Nanobody recognition of a glycoside hydrolase family 31 protein

The target is a glycoside hydrolase family 31 TIM barrel domain-containing protein from an unclassified Rotaria, and its sequence here may represent a single domain: MFNDYISHNIQFGIINIDSTWATNFNTFIFDPIKFPTIRNMLDGFRKKNIHIVLWMTSMINIDSPNYQYAQDHGYLFNKTIKWWHGPGRLLNYFNVEAVNWWHSQIERLIDDVGPIHAFKV

The starting binder is a nanobody (VHH) of 121 residues: QVQLVESGGGLVQAGGSLRLSCAASGYTLSTANVGWFRQAPGKEREGVAAMNWNGGIILYADSVKGRFTISRDKGKNTVYLQMDSLKPEDTATYYCAADSSRNKFSVFGHWGQGTQVTVSS

Computed backbone of the complex, before any changes:
């Protein structure tokens, strides 16, 4: 499975990791069941000069463990959007504190799994 | 020194049950991120079940969902894996893993030596 993942997902020195890598949309936490050795796997790609790109939206799903925190702090737009991974709300990118919070989640992700080259939608 | 020790493995007939325990010395499991992983000979290690530090995220591999239950006993500093309706494909060495960093649920810093589970048909 992981060998097939590597051989089929590398193009032009870039590996794209699919939309369901996190424990929910968007916890910023790699699912340890799907990726039991994620830091080692990503370090292996970095050692080969393969750039790591993660798929990510600016969405917090209602069933995500961090939804209530974000809602209580006013970090989300009030409108619930039904998308192909369920109902969620978009980050209120006009709220500076929401943007700072979002960036702090990315910083913790990078501390956990190492540098990420880019995020893709 | 941090040490995680698994116990409760053994030989069991298909359809049977086992309860694995993971005890820690030099480490507090009651507020740690914890996980159970397994590896069969000639196969890659896979995630079985995981629970984050406050129990807000509980994850299972699809292959064990509904049959296995991760839990912890805060008073005994012990983590459990209850394994019901065991199948021959559950045969593997099972490892307990833990990490006290609340933002590192994707990566575990401490691992046990493993306990063998063998399910005969």
């Amino acid at each position: 499975m992981f060998n097939d993942y590597i051989s089929h997902n590398i193009q032009f020195g870039i590996i794209n990791i699919d939309s369901t890598w996190a424990t929910n949309f968007n916890t910023f936490i790699f699912d340890p069941i799907k990726f039991p050795t994620i830091r080692n796997m990503l370090d292996g790609f970095r050692k080969k000069n393969i750039h790591i790109v993660l798929w990510m939206t600016s969405m917090i799903n209602i069933d995500s463990p961090n939804y209530q925190y974000a809602q209580d702090h006013g970090y989300l737009f009030n409108k619930t959007i039904k998308w192909w991974h369920g109902p969620g709300r978009l980050l209120n990118y006009f709220n500076v504190e929401a943007v700072n919070w979002w960036h702090s989640q990315i910083e913790r992700l990078i501390d956990d799994v190492g540098p990420i080259h880019a995020f893709k939608v | 020194q941090v040490q995680l020790v698994e116990s409760g493995g053994g030989l069991v007939q298909a359809g049977g049950s086992l309860r694995l325990s993971c005890a820690a010395s030099g480490y507090t499991l009651s507020t740690a991120n914890v996980g159970w992983f397994r590896q069969a000979p000639g196969k890659e290690r896979e995630g079985v079940a995981a629970m984050n530090w406050n129990g807000g995220i509980i994850l299972y591999a699809d292959s064990v969902k509904g049959r296995f239950t991760i839990s912890r006993d805060k008073g005994k500093n012990t983590v459990y894996l209850q394994m019901d309706s065991l199948k021959p494909e559950d045969t593997a060495t099972y490892y307990c893993a833990a990490d006290s960093s609340r933002n590192k649920f994707s990566v575990f810093g401490h691992w046990g030596q493993g306990t063998q589970v063998t399910v005969s048909s």

The site combines a target loop, including Ile29, Phe30, Pro32, Ile33 and Pro36, with a helix bearing Arg108, Asp112 and Val113. From the binder's CDR3, Phe105 and Phe108 rest on the loop, Asn103 and Lys104 meet the helix, and Ser106 hydrogen bonds to both. Numbering is sequential along each chain and follows no antibody scheme. All structures and effects on binding are computed rather than measured.

The first variant changes binder Leu59 to Pro and Lys104 to Gln, and predicted affinity falls sharply. Leu59 originally lies against target Pro32 and Ile33, and Lys104 against target Asp112. The variant has no reliable pose, but lost charge attraction and a proline distorting CDR2 are both plausible causes.

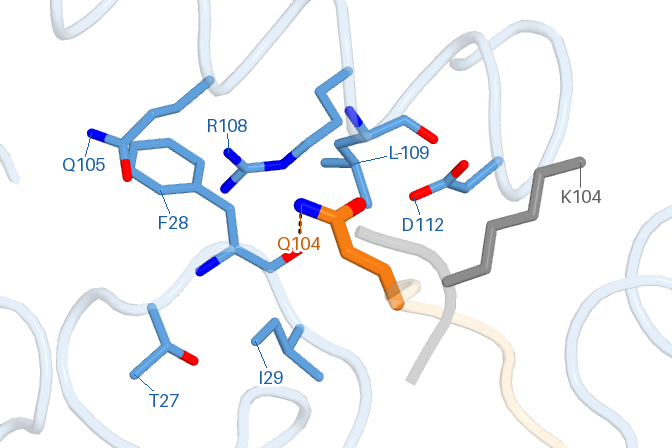
Lys104 to Gln is shown near target Ile29, Arg108 and Asp112, with the old side chain gray, the new one orange and target residues blue. Dashes in these pictures mark polar contacts in a single prediction; the text goes by what most predictions agree on, which may be fewer bonds.

Mutating Asp99 to Ser, Asn103 to Thr, Lys104 to Leu and Gly109 to Glu in the starting binder has a strongly negative predicted effect. Positions 99 and 109 have no stable contacts to lose, whereas Asn103 touches target Arg108. The new contacts are uncertain, although leucine cannot supply lysine's attraction to target Asp112.

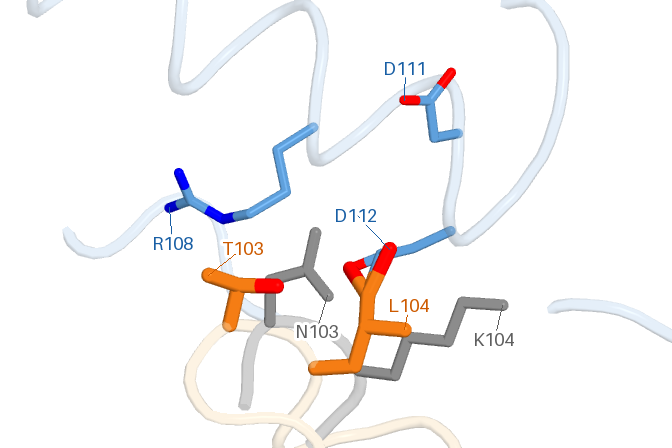
Asn103 to Thr and Lys104 to Leu appear with target Arg108, Asp111 and Asp112.

A variant with Gly56 to Thr and Lys104 to Thr scores below the starting design, which remains the best so far. Binder Gly56 only grazes target Pro65. No dependable pose emerges, but the short, neutral threonine at 104 again removes a positive charge that lay beside target Asp112.

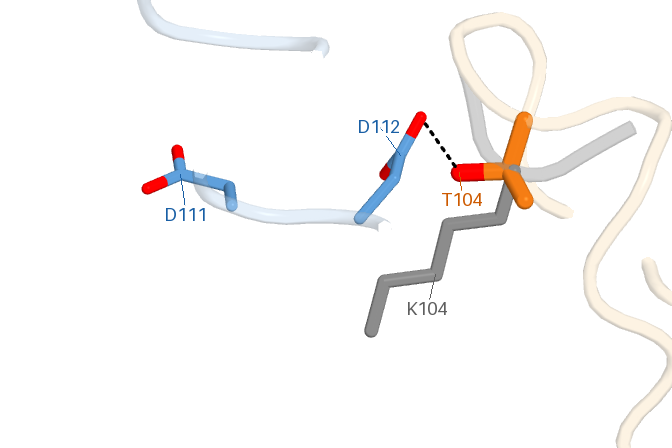
Lys104 to Thr is shown with target Asp111 and Asp112.

With binder Lys104 to Arg and Val107 to His, predicted affinity increases, and both mutations are carried forward. Where lysine simply rests against target Asp112, arginine forms a salt bridge, hydrogen bonds to the backbone of target Phe28, and lies against target Ile29 and Arg108. Its broad guanidinium group can donate hydrogen bonds in several directions, which may outweigh repulsion from Arg108. Position 107 makes only glancing contact before and after, though its contribution cannot be separated. Binder Ser106 also trades its hydrogen bond to the target backbone at Phe30 for bonds at Arg39 and Asp112.

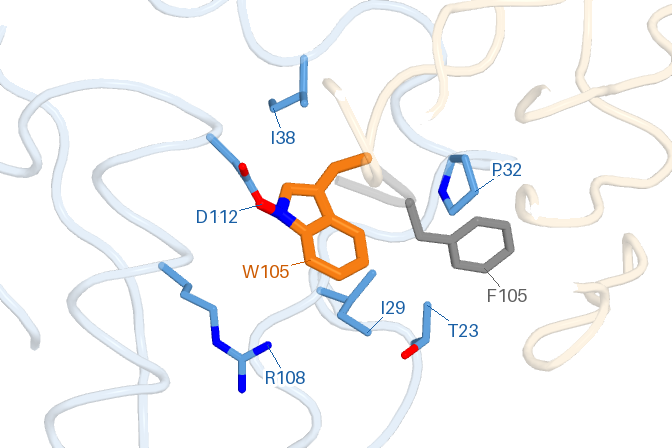
Phe105 to Trp, from a separate variant, is shown with target Ile29 and Pro32.

That separate variant, Phe105 to Trp with Phe108 to Ala, precedes the arginine variant and scores far below the starting design from which it is made. Both binder phenylalanines originally cover target Pro32, and Phe105 also meets Ile29. Without a trustworthy pose, one can only infer that tryptophan crowds the site or alanine leaves the proline uncovered. Neither is retained, so Arg104 and His107 are the only mutations in the best design so far.

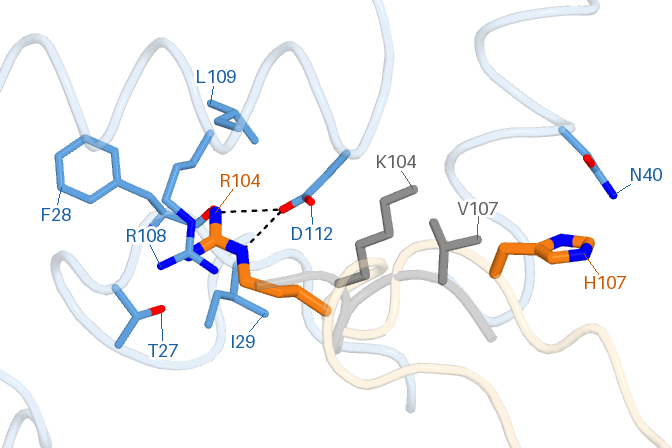
Lys104 to Arg and Val107 to His appear with target Phe28, Asn40, Arg108 and Asp112.

Changing binder Phe105 to His and Ser106 to Ile is computed to be favorable, giving a new best design so far. The pose shifts. His105 keeps phenylalanine's contact with target Ile29, reaches Val113, and hydrogen bonds to Asp112 and the Phe30 backbone. Its imidazole seems suited to a spot that mixes nonpolar and polar groups. Ile106 gives up serine's hydrogen bonds and takes over the contact with target Pro32, so the mutations may cooperate. Binder Phe108 gains a backbone hydrogen bond with target Pro36, while Arg104 loses its packing against target Asp112.

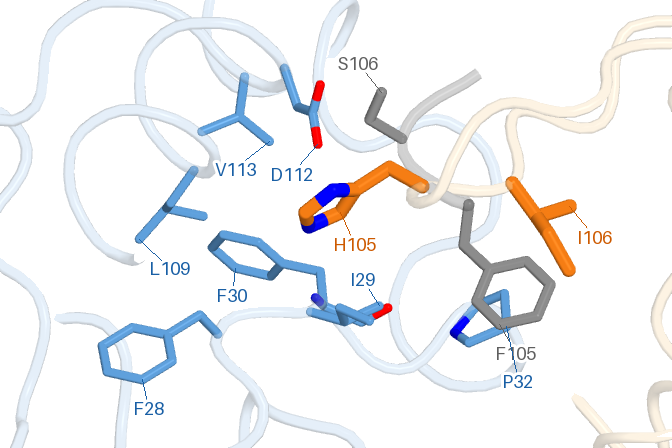
Phe105 to His and Ser106 to Ile are shown with target Ile29, Phe30, Pro32 and Asp112.

Predicted affinity decreases greatly when the binder next receives a combination of Ala50 to Phe, Leu59 to Ile, Arg104 to Gln and Phe108 to Met. Beforehand, Ala50 skims target Pro32 and Ile33, Leu59 touches Pro32, Arg104 lies along target Arg108, and Phe108 covers Pro32 and Pro36. The variant cannot be placed reliably. Crowding at 50, lost charge at 104 and the missing ring at 108 could each contribute.

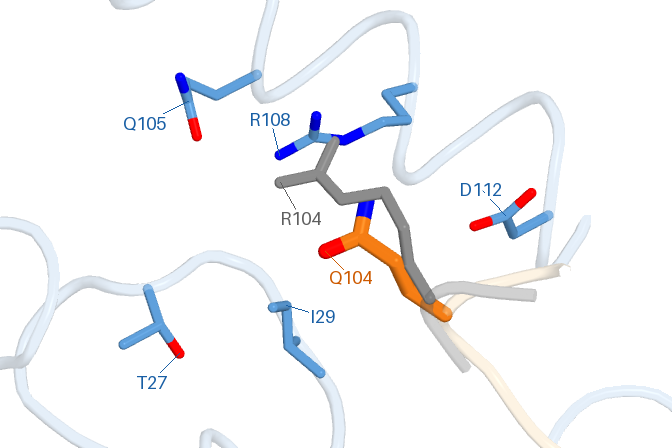
Arg104 to Gln appears with target Ile29, Arg108 and Asp112.

The combination of binder Ala50 to Gly, Gly56 to Thr, Ile57 to Leu and Phe108 to Tyr has a positive predicted effect, and all four are kept. Leu57 reaches target Thr23 where isoleucine had no steady partner, and binder Leu59 regains contact with target Ile33. Tyr108 preserves phenylalanine's contacts with the target prolines, Gly50 only brushes Ile33, and Thr56 has no lasting contact. A closer fit of CDR2 may explain the gain, but no mutation is tested alone.

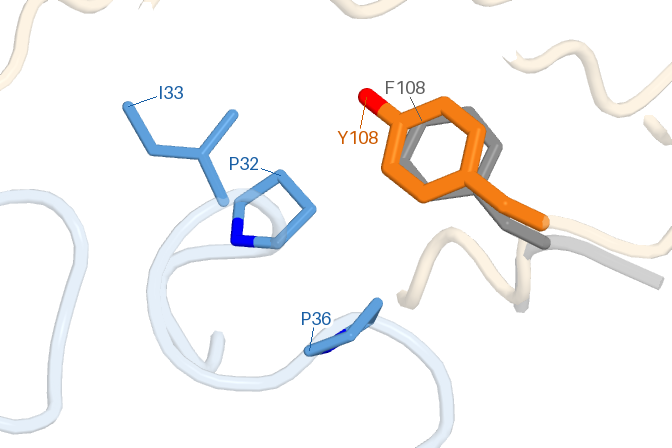
Phe108 to Tyr is shown with target Pro32, Ile33 and Pro36.

On changing binder Ile106 to Arg and His107 to Phe, predicted affinity falls steeply. In the best design so far, Ile106 covers target Pro32, while His107 lies against target Thr37 and Arg39 and hydrogen bonds to the latter's backbone. The new pose is unresolved, but arginine may suit the nonpolar proline poorly, and a phenyl ring lacks histidine's hydrogen-bonding groups.

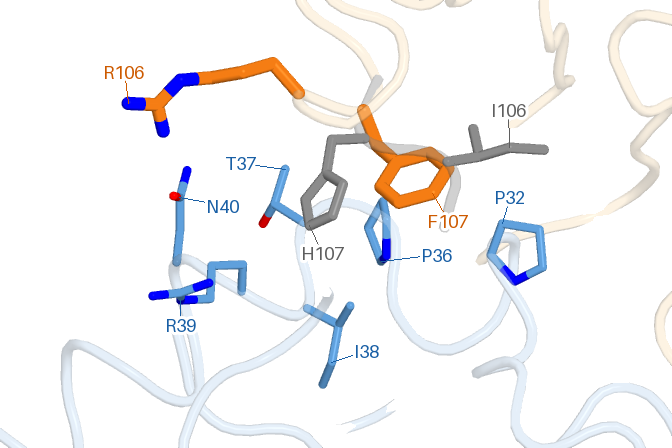
Ile106 to Arg and His107 to Phe are laid onto the earlier design's pose, with target Pro32, Thr37 and Arg39.

A variant carrying Arg104 to Gln, His105 to Asn, Ile106 to Tyr and Tyr108 to Asn scores far below the best design so far. In that design, binder Arg104 forms a salt bridge with target Asp112, His105 links loop and helix, and Ile106 and Tyr108 cover target Pro32. No credible pose remains, probably because so much of the interface changes at once.

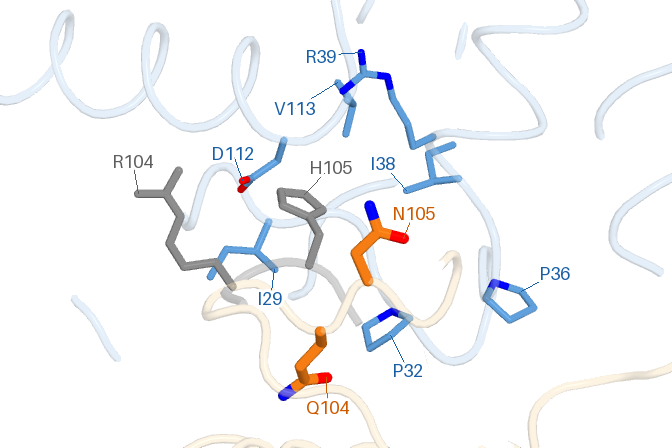
Arg104 to Gln and His105 to Asn appear with target Ile29, Asp112 and Val113.

Mutating binder Gly50 to Ser, Arg104 to Asn, His105 to Glu and His107 to Arg is computed to be highly unfavorable. Gly50 has little contact to lose, but the other three make polar bonds to the target. Although the new arrangement is uncertain, removing the positive charge at 104 and adding a negative one at 105 could turn attraction to target Asp112 into repulsion.

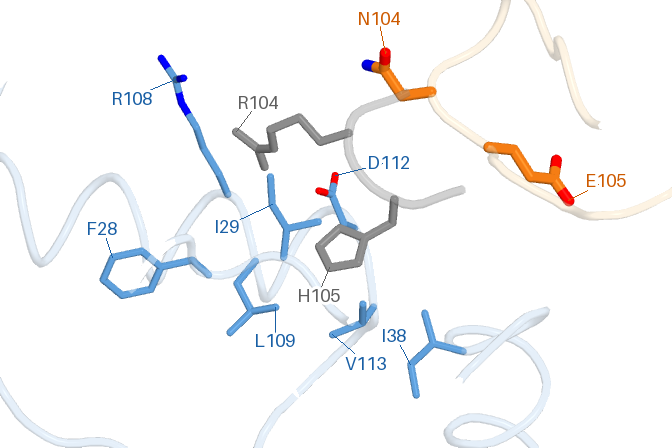
Arg104 to Asn and His105 to Glu are overlaid on the earlier design's pose, with target Ile29, Arg108 and Asp112.

For binder His105 to Phe with Tyr108 to Phe, the predicted effect is strongly negative. The variant has no well-defined pose. Since Phe108 earlier makes the same contacts as tyrosine, the likelier cause is the loss of histidine's hydrogen bonds to target Phe30 and Asp112. Phe105 is accommodated in the starting design, alongside Ser106, so its suitability apparently depends on its neighbors.

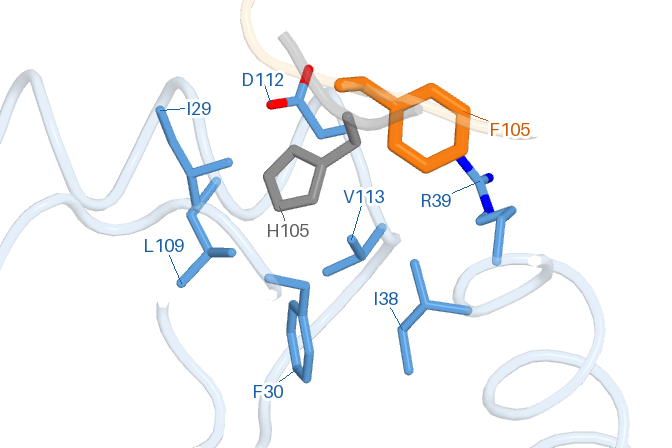
His105 to Phe is shown with target Ile29, Phe30, Asp112 and Val113.

With binder Leu59 to Lys and His105 to Trp, predicted affinity decreases markedly. Lysine brings a charge to where leucine meets the nonpolar target residues Pro32 and Ile33, and tryptophan may be too large to reproduce histidine's link between loop and helix. The modelled complex is too uncertain to distinguish these explanations.

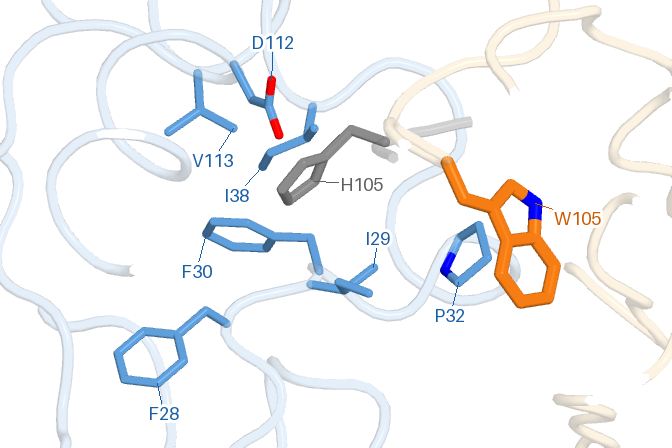
His105 to Trp appears with target Ile29, Phe30, Pro32 and Asp112.

Changing binder Arg102 to Lys, Arg104 to Tyr, His105 to Leu and Tyr108 to Phe is computed to be very unfavorable. Arg102 has no regular partner on the target. The new contacts cannot be assigned, but tyrosine and leucine cannot reproduce the salt bridge and side-chain hydrogen bond that positions 104 and 105 make with target Asp112.

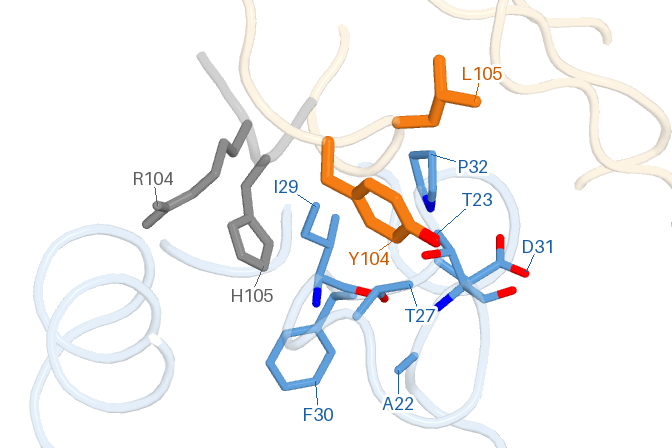
Arg104 to Tyr and His105 to Leu are placed on the earlier design's pose, with target Thr27, Ile29, Phe30 and Pro32.

A variant with binder Arg104 to Tyr and Ile106 to Ser scores far below the best design so far. It retains His105 yet finds no convincing pose. This suggests that histidine cannot compensate when both the salt bridge to target Asp112 and isoleucine's cover of target Pro32 are removed.

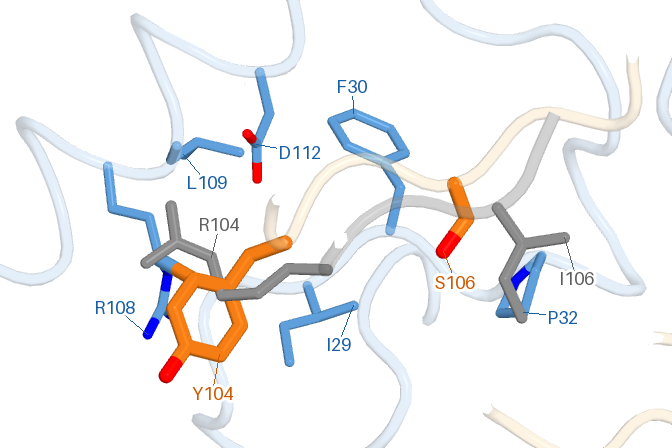
Arg104 to Tyr and Ile106 to Ser are shown with target Pro32, Arg108 and Asp112.

The best design overall carries Gly50, Thr56, Leu57, Arg104, His105, Ile106, His107 and Tyr108. Its interface is modelled with confidence, and its predicted affinity is far above that of the starting design. Its sequence is: QVQLVESGGGLVQAGGSLRLSCAASGYTLSTANVGWFRQAPGKEREGVAGMNWNGTLILYADSVKGRFTISRDKGKNTVYLQMDSLKPEDTATYYCAADSSRNRHIHYGHWGQGTQVTVSS

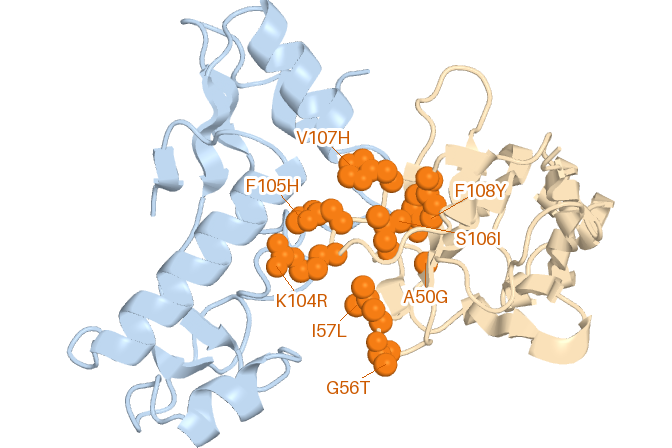
The final complex shows the target in pale blue and the binder in pale orange, with side chains that differ from the start as orange spheres.

Against this target, the predictions favor an interface carried by binder positions 104 to 108. They favor arginine at 104, pairing with target Asp112, and histidine at 105, linking that aspartate to the Phe30 backbone. Beside these they prefer nonpolar isoleucine at 106 against target Pro32, hydrogen-bonding histidine at 107 near target Arg39, and an aromatic ring at 108 across Pro32 and Pro36. Binder Phe37, Leu57, Leu59 and Trp111 supply the surrounding nonpolar contacts. The predictions disfavor variants with a neutral residue at 104, a replacement for the established His105, a small side chain at 108, or a charge at 59 or 106. Because every variant combines mutations, these preferences are inferences about residues acting together.